Biochemist: The target is xenobiotic reductase B from Bacteroidales: MCEYAEIENIKLSNGKTIKQVNEEVSKEVERIYLEGWSKGIAIPYRDNKGNIHLANPDGSEDLVEFNRKERSYKILSRVADKGKGRYAYLLIELNKLL

The starting nanobody, numbered sequentially rather than by an antibody scheme, is: QVQLVESGGGLVQAGGSLRLSCAASGRTFIIALIAWFRRAPGKEREFVAAITWARGTTYYTDSVKGRFTISRDHAKNTVSLQMNSLRPEDTAVYYCAAIHRSPETGEYGASWGQGTRVTVSA

Folding the sequences together gives this model.
Amino acid sequence: MCEYAEIENIKLSNGKTIKQVNEEVSKEVERIYLEGWSKGIAIPYRDNKGNIHLANPDGSEDLVEFNRKERSYKILSRVADKGKGRYAYLLIELNKLL
Amino acid sequence: QVQLVESGGGLVQAGGSLRLSCAASGRTFIIALIAWFRRAPGKEREFVAAITWARGTTYYTDSVKGRFTISRDHAKNTVSLQMNSLRPEDTAVYYCAAIHRSPETGEYGASWGQGTRVTVSA
Repeated sequence: MCEYAEIENIKLSNGKTIKQVNEEVSKEVERIYLEGWSKGIAIPYRDNKGNIHLANPDGSEDLVEFNRKERSYKILSRVADKGKGRYAYLLIELNKLL
Repeated sequence: QVQLVESGGGLVQAGGSLRLSCAASGRTFIIALIAWFRRAPGKEREFVAAITWARGTTYYTDSVKGRFTISRDHAKNTVSLQMNSLRPEDTAVYYCAAIHRSPETGEYGASWGQGTRVTVSA
């Protein structure tokens, strides 16, 4: 099993290292959540099983189903309470922006 | 923990095609990109291709550009590597890696599959 330290400095075709791309992409994902949440918008994402979650601005998450006829999400269940969702660690940074 | 399983390897003649798949599971990490690496007998591991999870930006090593295509399927949570115009020098064990960040610790890391063997005969 190769450790991340063994590959992090490998350069990709754009001249950036795997480390640089990992950090940039990770921060871009976080910026998407912070921007949407600052406007009161829940952010959809897929979990590892392909199920859709809405990550809400209070750090909660709902499991949802997309209804293509109505072009909307139907909430199936609350799967993480306020402050408990996968991206809830961003709430501290969100408060700095508001 | 991210768990990865590769499939699709096999024996093929030069000029042929194979499609590799990498299925990711687990829920504790934010995946930034999925990458394919390969290791030929007696050689060091070589980067092959990568795709960013959110935007789908792709990267390829020069020797595979135009022949290999990396793609993702969000519904199945898989990444595929379509390998066309295969050459004997593409013979290797192919590994997928999830390159990620822990939301709990902020640490960057990689998780690896066990590998799938590709043999290209002359």

Structural biologist: Every structure and outcome here comes from computation, not from an assay.

Biochemist: I99 in CDR3 packs against the target's I7, I18 and N22. Should I99N go into affinity maturation?

Structural biologist: No, it is predicted to undermine binding severely, so the start remains our template, the best design so far. No reliable pose emerges; a polar amide probably suits those two isoleucines poorly.

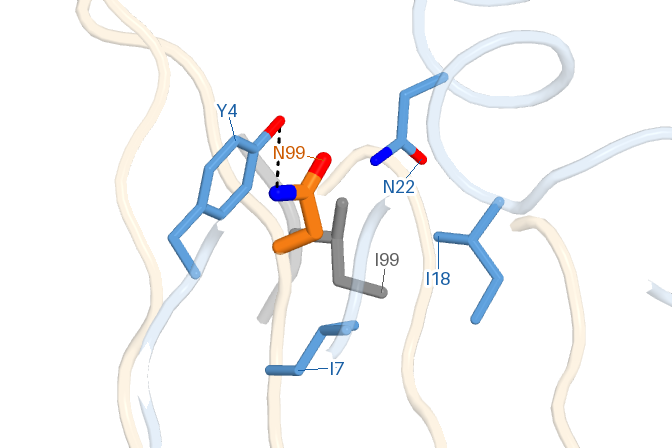
I99N, old side chain gray and new orange, with target Y4, I7, I18 and N22 in blue. Dashes in these pictures mark polar contacts in a single prediction; the text counts only contacts that most of the models share.

Biochemist: Y59 in CDR2 rests on the target's L12, N14 and V21. How does Y59I bind compared with the template?

Structural biologist: Far more weakly, by prediction, with no dependable pose. Isoleucine is hydrophobic but may lack the ring's reach and breadth.

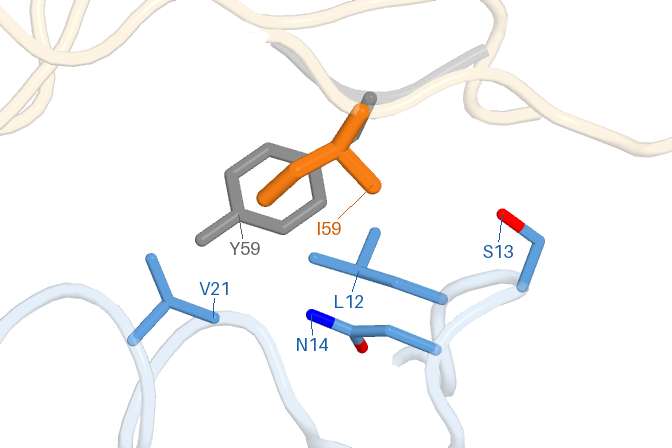
Y59I with target L12, S13, N14 and V21.

Biochemist: F29 in CDR1 only grazes the target's R86. Is F29R worse at binding than the template?

Structural biologist: Yes, it is predicted to be worse. The arginine meets target Y45 and hydrogen-bonds to the R46 backbone, but also lies against the positive R86. Binder I30 loses target Y87 and Y89, and binder G26 its bond to N48. Repulsion and those losses plausibly outweigh the gains.

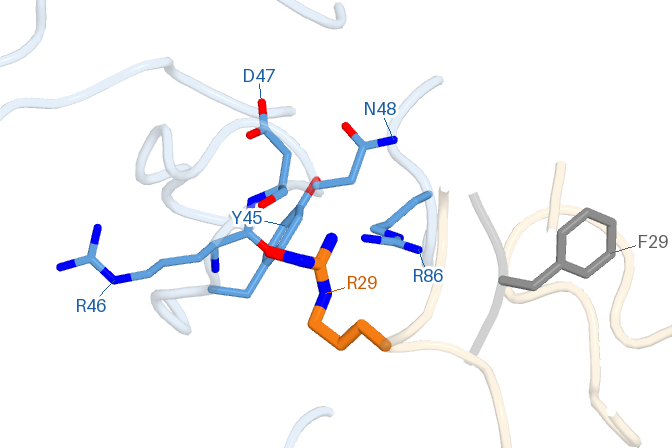
F29R with target Y45, R46 and R86, the old binder laid onto the new pose.

Biochemist: Y59N+G109F changes that CDR2 tyrosine and a CDR3 glycine that skims target Y4 and N22. Is it predicted to improve on the template?

Structural biologist: No, it is a large step backward, without a trustworthy pose. Losing the tyrosine could suffice, but the two effects cannot be separated.

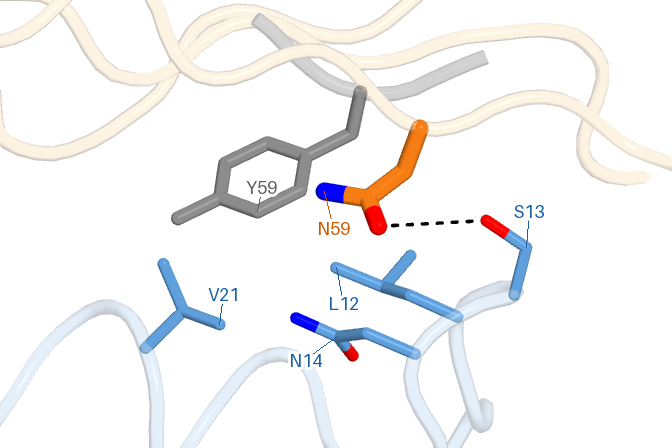
Y59N with target L12, S13, N14 and V21.

Biochemist: L33 in CDR1 sits against target V21 and N22. Should L33W be carried forward?

Structural biologist: No, modelled binding suffers badly and the placement becomes uncertain. Tryptophan is probably too bulky to fit against this helix.

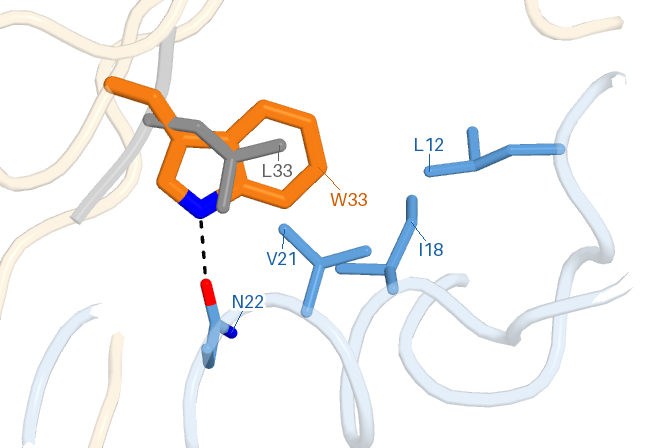
L33W with target L12, I18, V21 and N22.

Biochemist: W53 in CDR2 has no consistent target contact, while A110 in CDR3 touches target Y4. How does W53L+A110S compare?

Structural biologist: It is predicted to bind more tightly and becomes the template. S110 keeps Y4, and L53 still lacks a steady partner. Elsewhere, binder S25 reaches target N48, binder R27 forms a salt bridge with E61, and the G26 backbone switches from target N48 to R86. Contacts at the edited sites don't explain the gain, and neither edit can be credited alone.

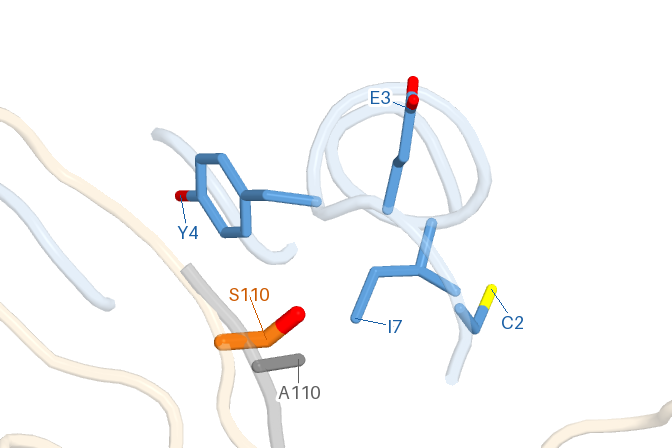
A110S with target C2, E3, Y4 and I7.

Biochemist: G26 in CDR1 now hydrogen-bonds through its backbone to target R86. Is G26N worse than the template?

Structural biologist: No, their predicted binding is comparable, and the template stays. The bond survives, presumably because it needs no side chain, although binder R27 loses its bridge to E61.

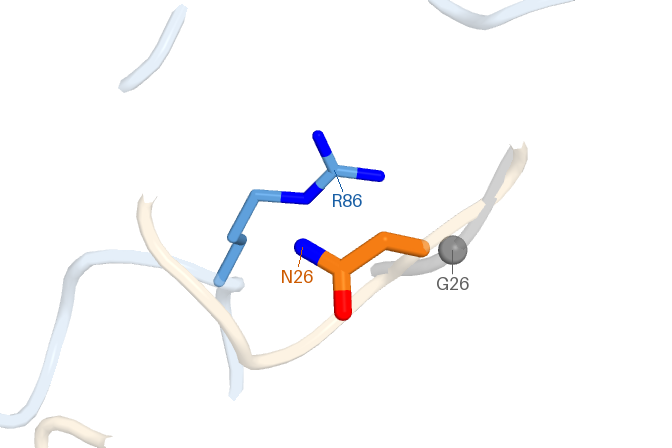
G26N with target R86.

Biochemist: In this template, Y59 covers target L12 and N14. Is Y59D expected to be an improvement?

Structural biologist: No, it is a major setback, with no convincing pose. A short, charged side chain likely makes a poor cover for leucine. Together with isoleucine's result, this suggests the large aromatic surface matters.

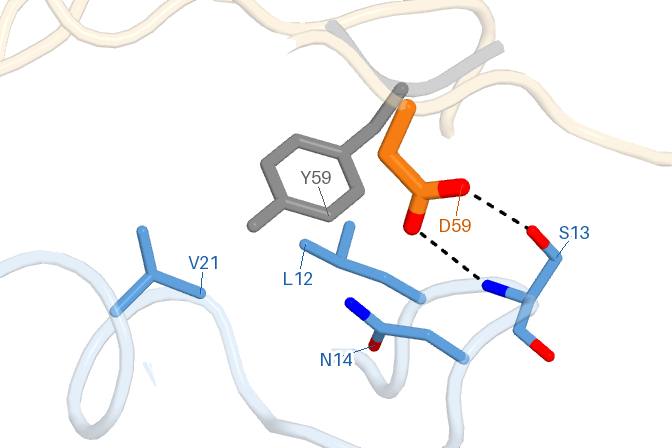
Y59D with target L12, S13, N14 and V21.

Biochemist: P103 in CDR3 leans on target Y89. Should P103Y go into affinity maturation?

Structural biologist: It is optional; predicted binding seems unaffected, so the template keeps proline. Tyrosine touches target R86 as well as Y89, while binder R27 loses E61. The extra contact apparently brings little net benefit.

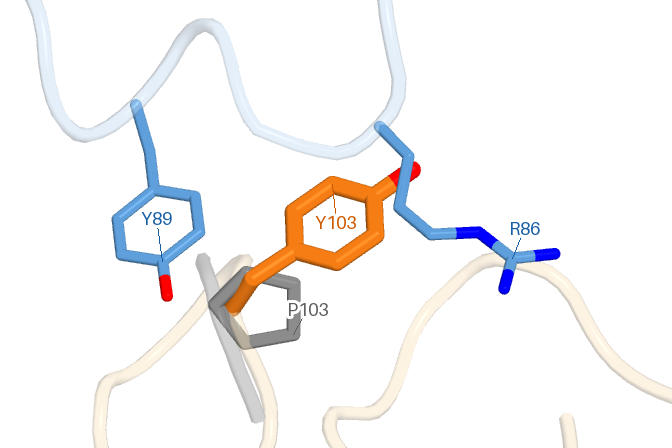
P103Y with target R86 and Y89.

Biochemist: G26N+P103D alters both the glycine bonded to target R86 and the proline on Y89. How does this design bind?

Structural biologist: About as the template does, by prediction, so it is not adopted. D103 still contacts Y89. N26 only brushes target N48 and R86, but the binder's F29 backbone now bonds to R86, perhaps compensating.

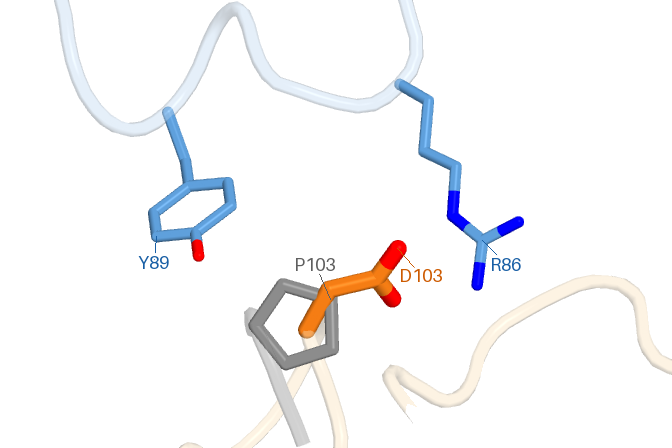
P103D with target R86 and Y89.

Biochemist: Y108 in CDR3 lies across target Y4, N22 and E23. Is Y108K a worse binder?

Structural biologist: No, it is computed to be comparable, and tyrosine stays. Lysine keeps Y4 and forms a salt bridge with E23, which may offset lost packing. Other contacts shift too: binder Y59 regains target V21, while binder A32 loses N22.

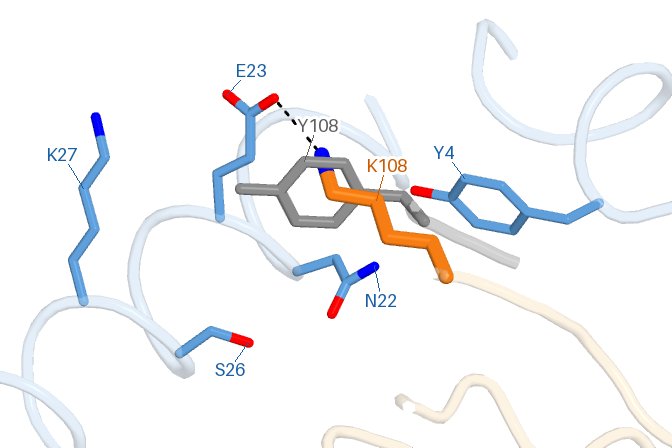
Y108K with target Y4, N22 and E23.

Biochemist: L33 touches target N22, and R101 in CDR3 touches target S26 and pairs with E30. Is L33D+R101N predicted to be an improvement?

Structural biologist: No, it is much worse, and the complex cannot be placed reliably. Burying a carboxylate and removing a salt bridge could both hurt, though their shares are unknown.

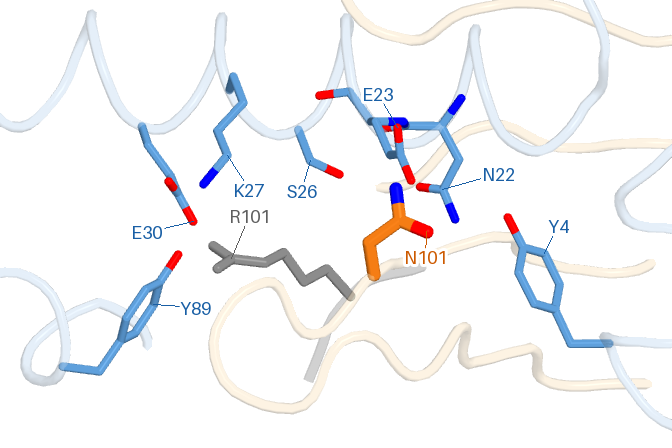
R101N with target S26, E30 and Y89, the variant laid onto the earlier design's pose.

Biochemist: A32 in CDR1 faces target N22 and V25. Should A32N be carried forward?

Structural biologist: Yes, it is predicted to boost binding and joins the template. The asparagine hydrogen-bonds to both the backbone and side chain of target N22, and packs against V25 and S26. A compact amide seems to satisfy polar groups that alanine cannot, although contacts elsewhere also rearrange.

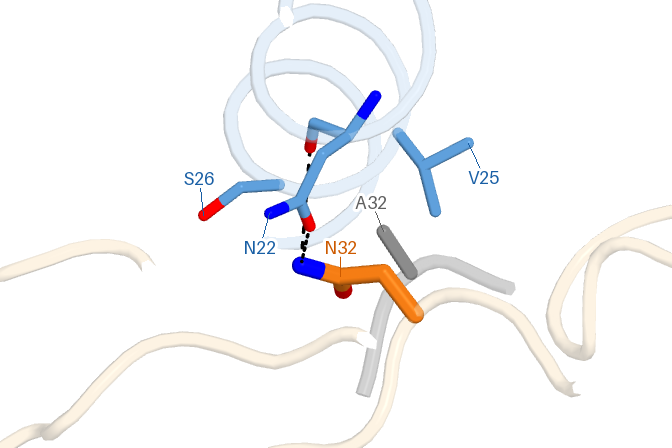
A32N with target N22, V25 and S26.

Biochemist: A54 in CDR2 scarcely reaches target V25 and V29. How does A54L bind relative to the template?

Structural biologist: More tightly, in the prediction, making it the new template. Leucine extends to target E28, V29 and I32, probably covering hydrophobic helix surface that alanine leaves open. The binder's R45 also regains a salt bridge with target E6.

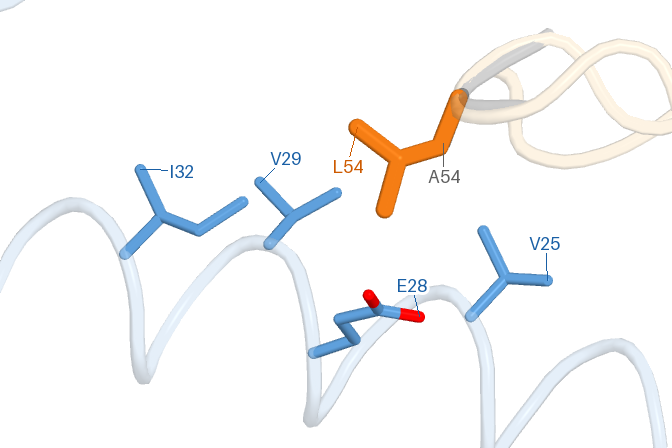
A54L with target V25, E28, V29 and I32.

Biochemist: P103 still rests on target Y89. Is P103L worse than this template?

Structural biologist: No, the predictions are similar, and proline remains. Leucine keeps Y89 and adds target R86, which binder I30 gives up. With tyrosine and aspartate also tolerated, this position appears permissive.

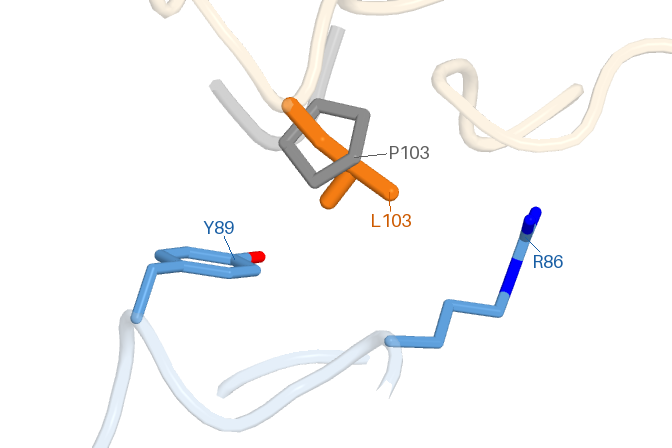
P103L with target R86 and Y89.

Biochemist: G109 makes only glancing contact with target Y4 and N22. Is G109I predicted to be an improvement?

Structural biologist: No, it is a step backward. Isoleucine hardly engages Y4, and binder H100 loses its backbone hydrogen bond to target N22. A branched side chain may disturb a loop shape that glycine allows.

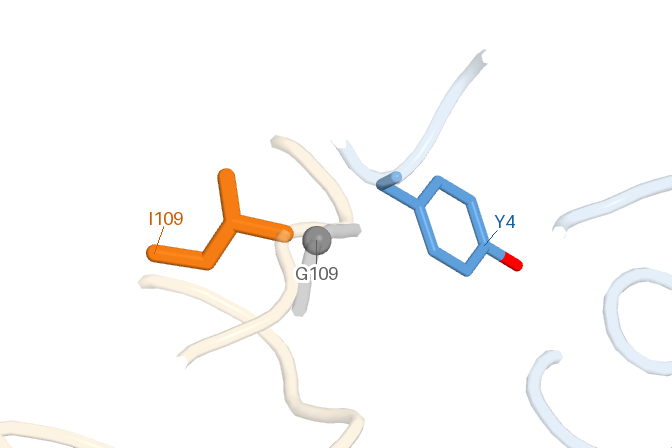
G109I with target Y4.

Biochemist: In CDR1, I30 packs against target R86, Y87 and Y89, while N32 hydrogen-bonds to target N22. Should I30K+N32Y go into affinity maturation?

Structural biologist: No, it is expected to weaken binding greatly. K30 hydrogen-bonds to Y87 but gives up the isoleucine's packing. Y32 touches target N22, V25 and S26 without the amide's hydrogen bonds, and binder L33 loses V21 and N22. Lost packing and crowding at the helix may both contribute; neither edit is isolated.

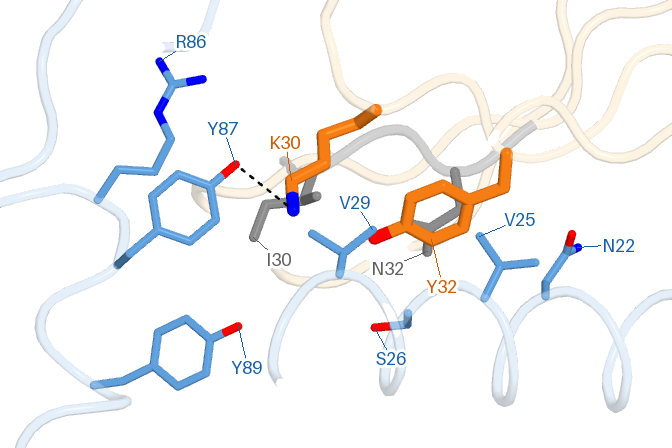
I30K+N32Y with target N22, V25, S26, R86, Y87 and Y89.

Biochemist: Which design ranks best overall?

Structural biologist: The one carrying A32N+W53L+A54L+A110S, predicted to bind far better than the start, with a confidently modelled interface: QVQLVESGGGLVQAGGSLRLSCAASGRTFIINLIAWFRRAPGKEREFVAAITLLRGTTYYTDSVKGRFTISRDHAKNTVSLQMNSLRPEDTAVYYCAAIHRSPETGEYGSSWGQGTRVTVSA

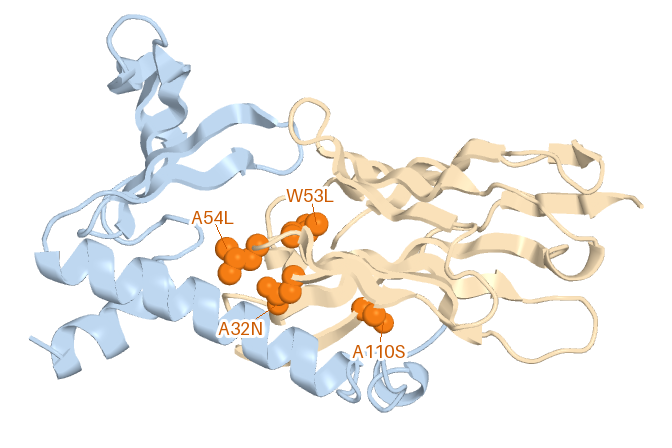
The final complex, target pale blue and binder pale orange, with side chains that differ from the start as orange spheres.

Biochemist: What does this target want from a binder?

Structural biologist: The predictions favor hydrophobic cover along the target's helical surface from I18 to I32, with hydrogen bonds at N22. On the binder, that means aliphatic I99, L33 and L54, a small amide at 32, and aromatic Y59 over target L12 and N14. Binder I30 covers target Y87 and Y89, while R55 and R101 pair with target E28 and E30. Framework residues F37, R45, F47 and W112 hold the target's N-terminal region, though no edit probes them.

Binder positions 26, 103 and 108 accept the replacements tried. The predictions argue against a polar residue at 99, losing the ring at 59, great bulk at 33, a positive charge at 29 beside target R86, and a large side chain in place of G109.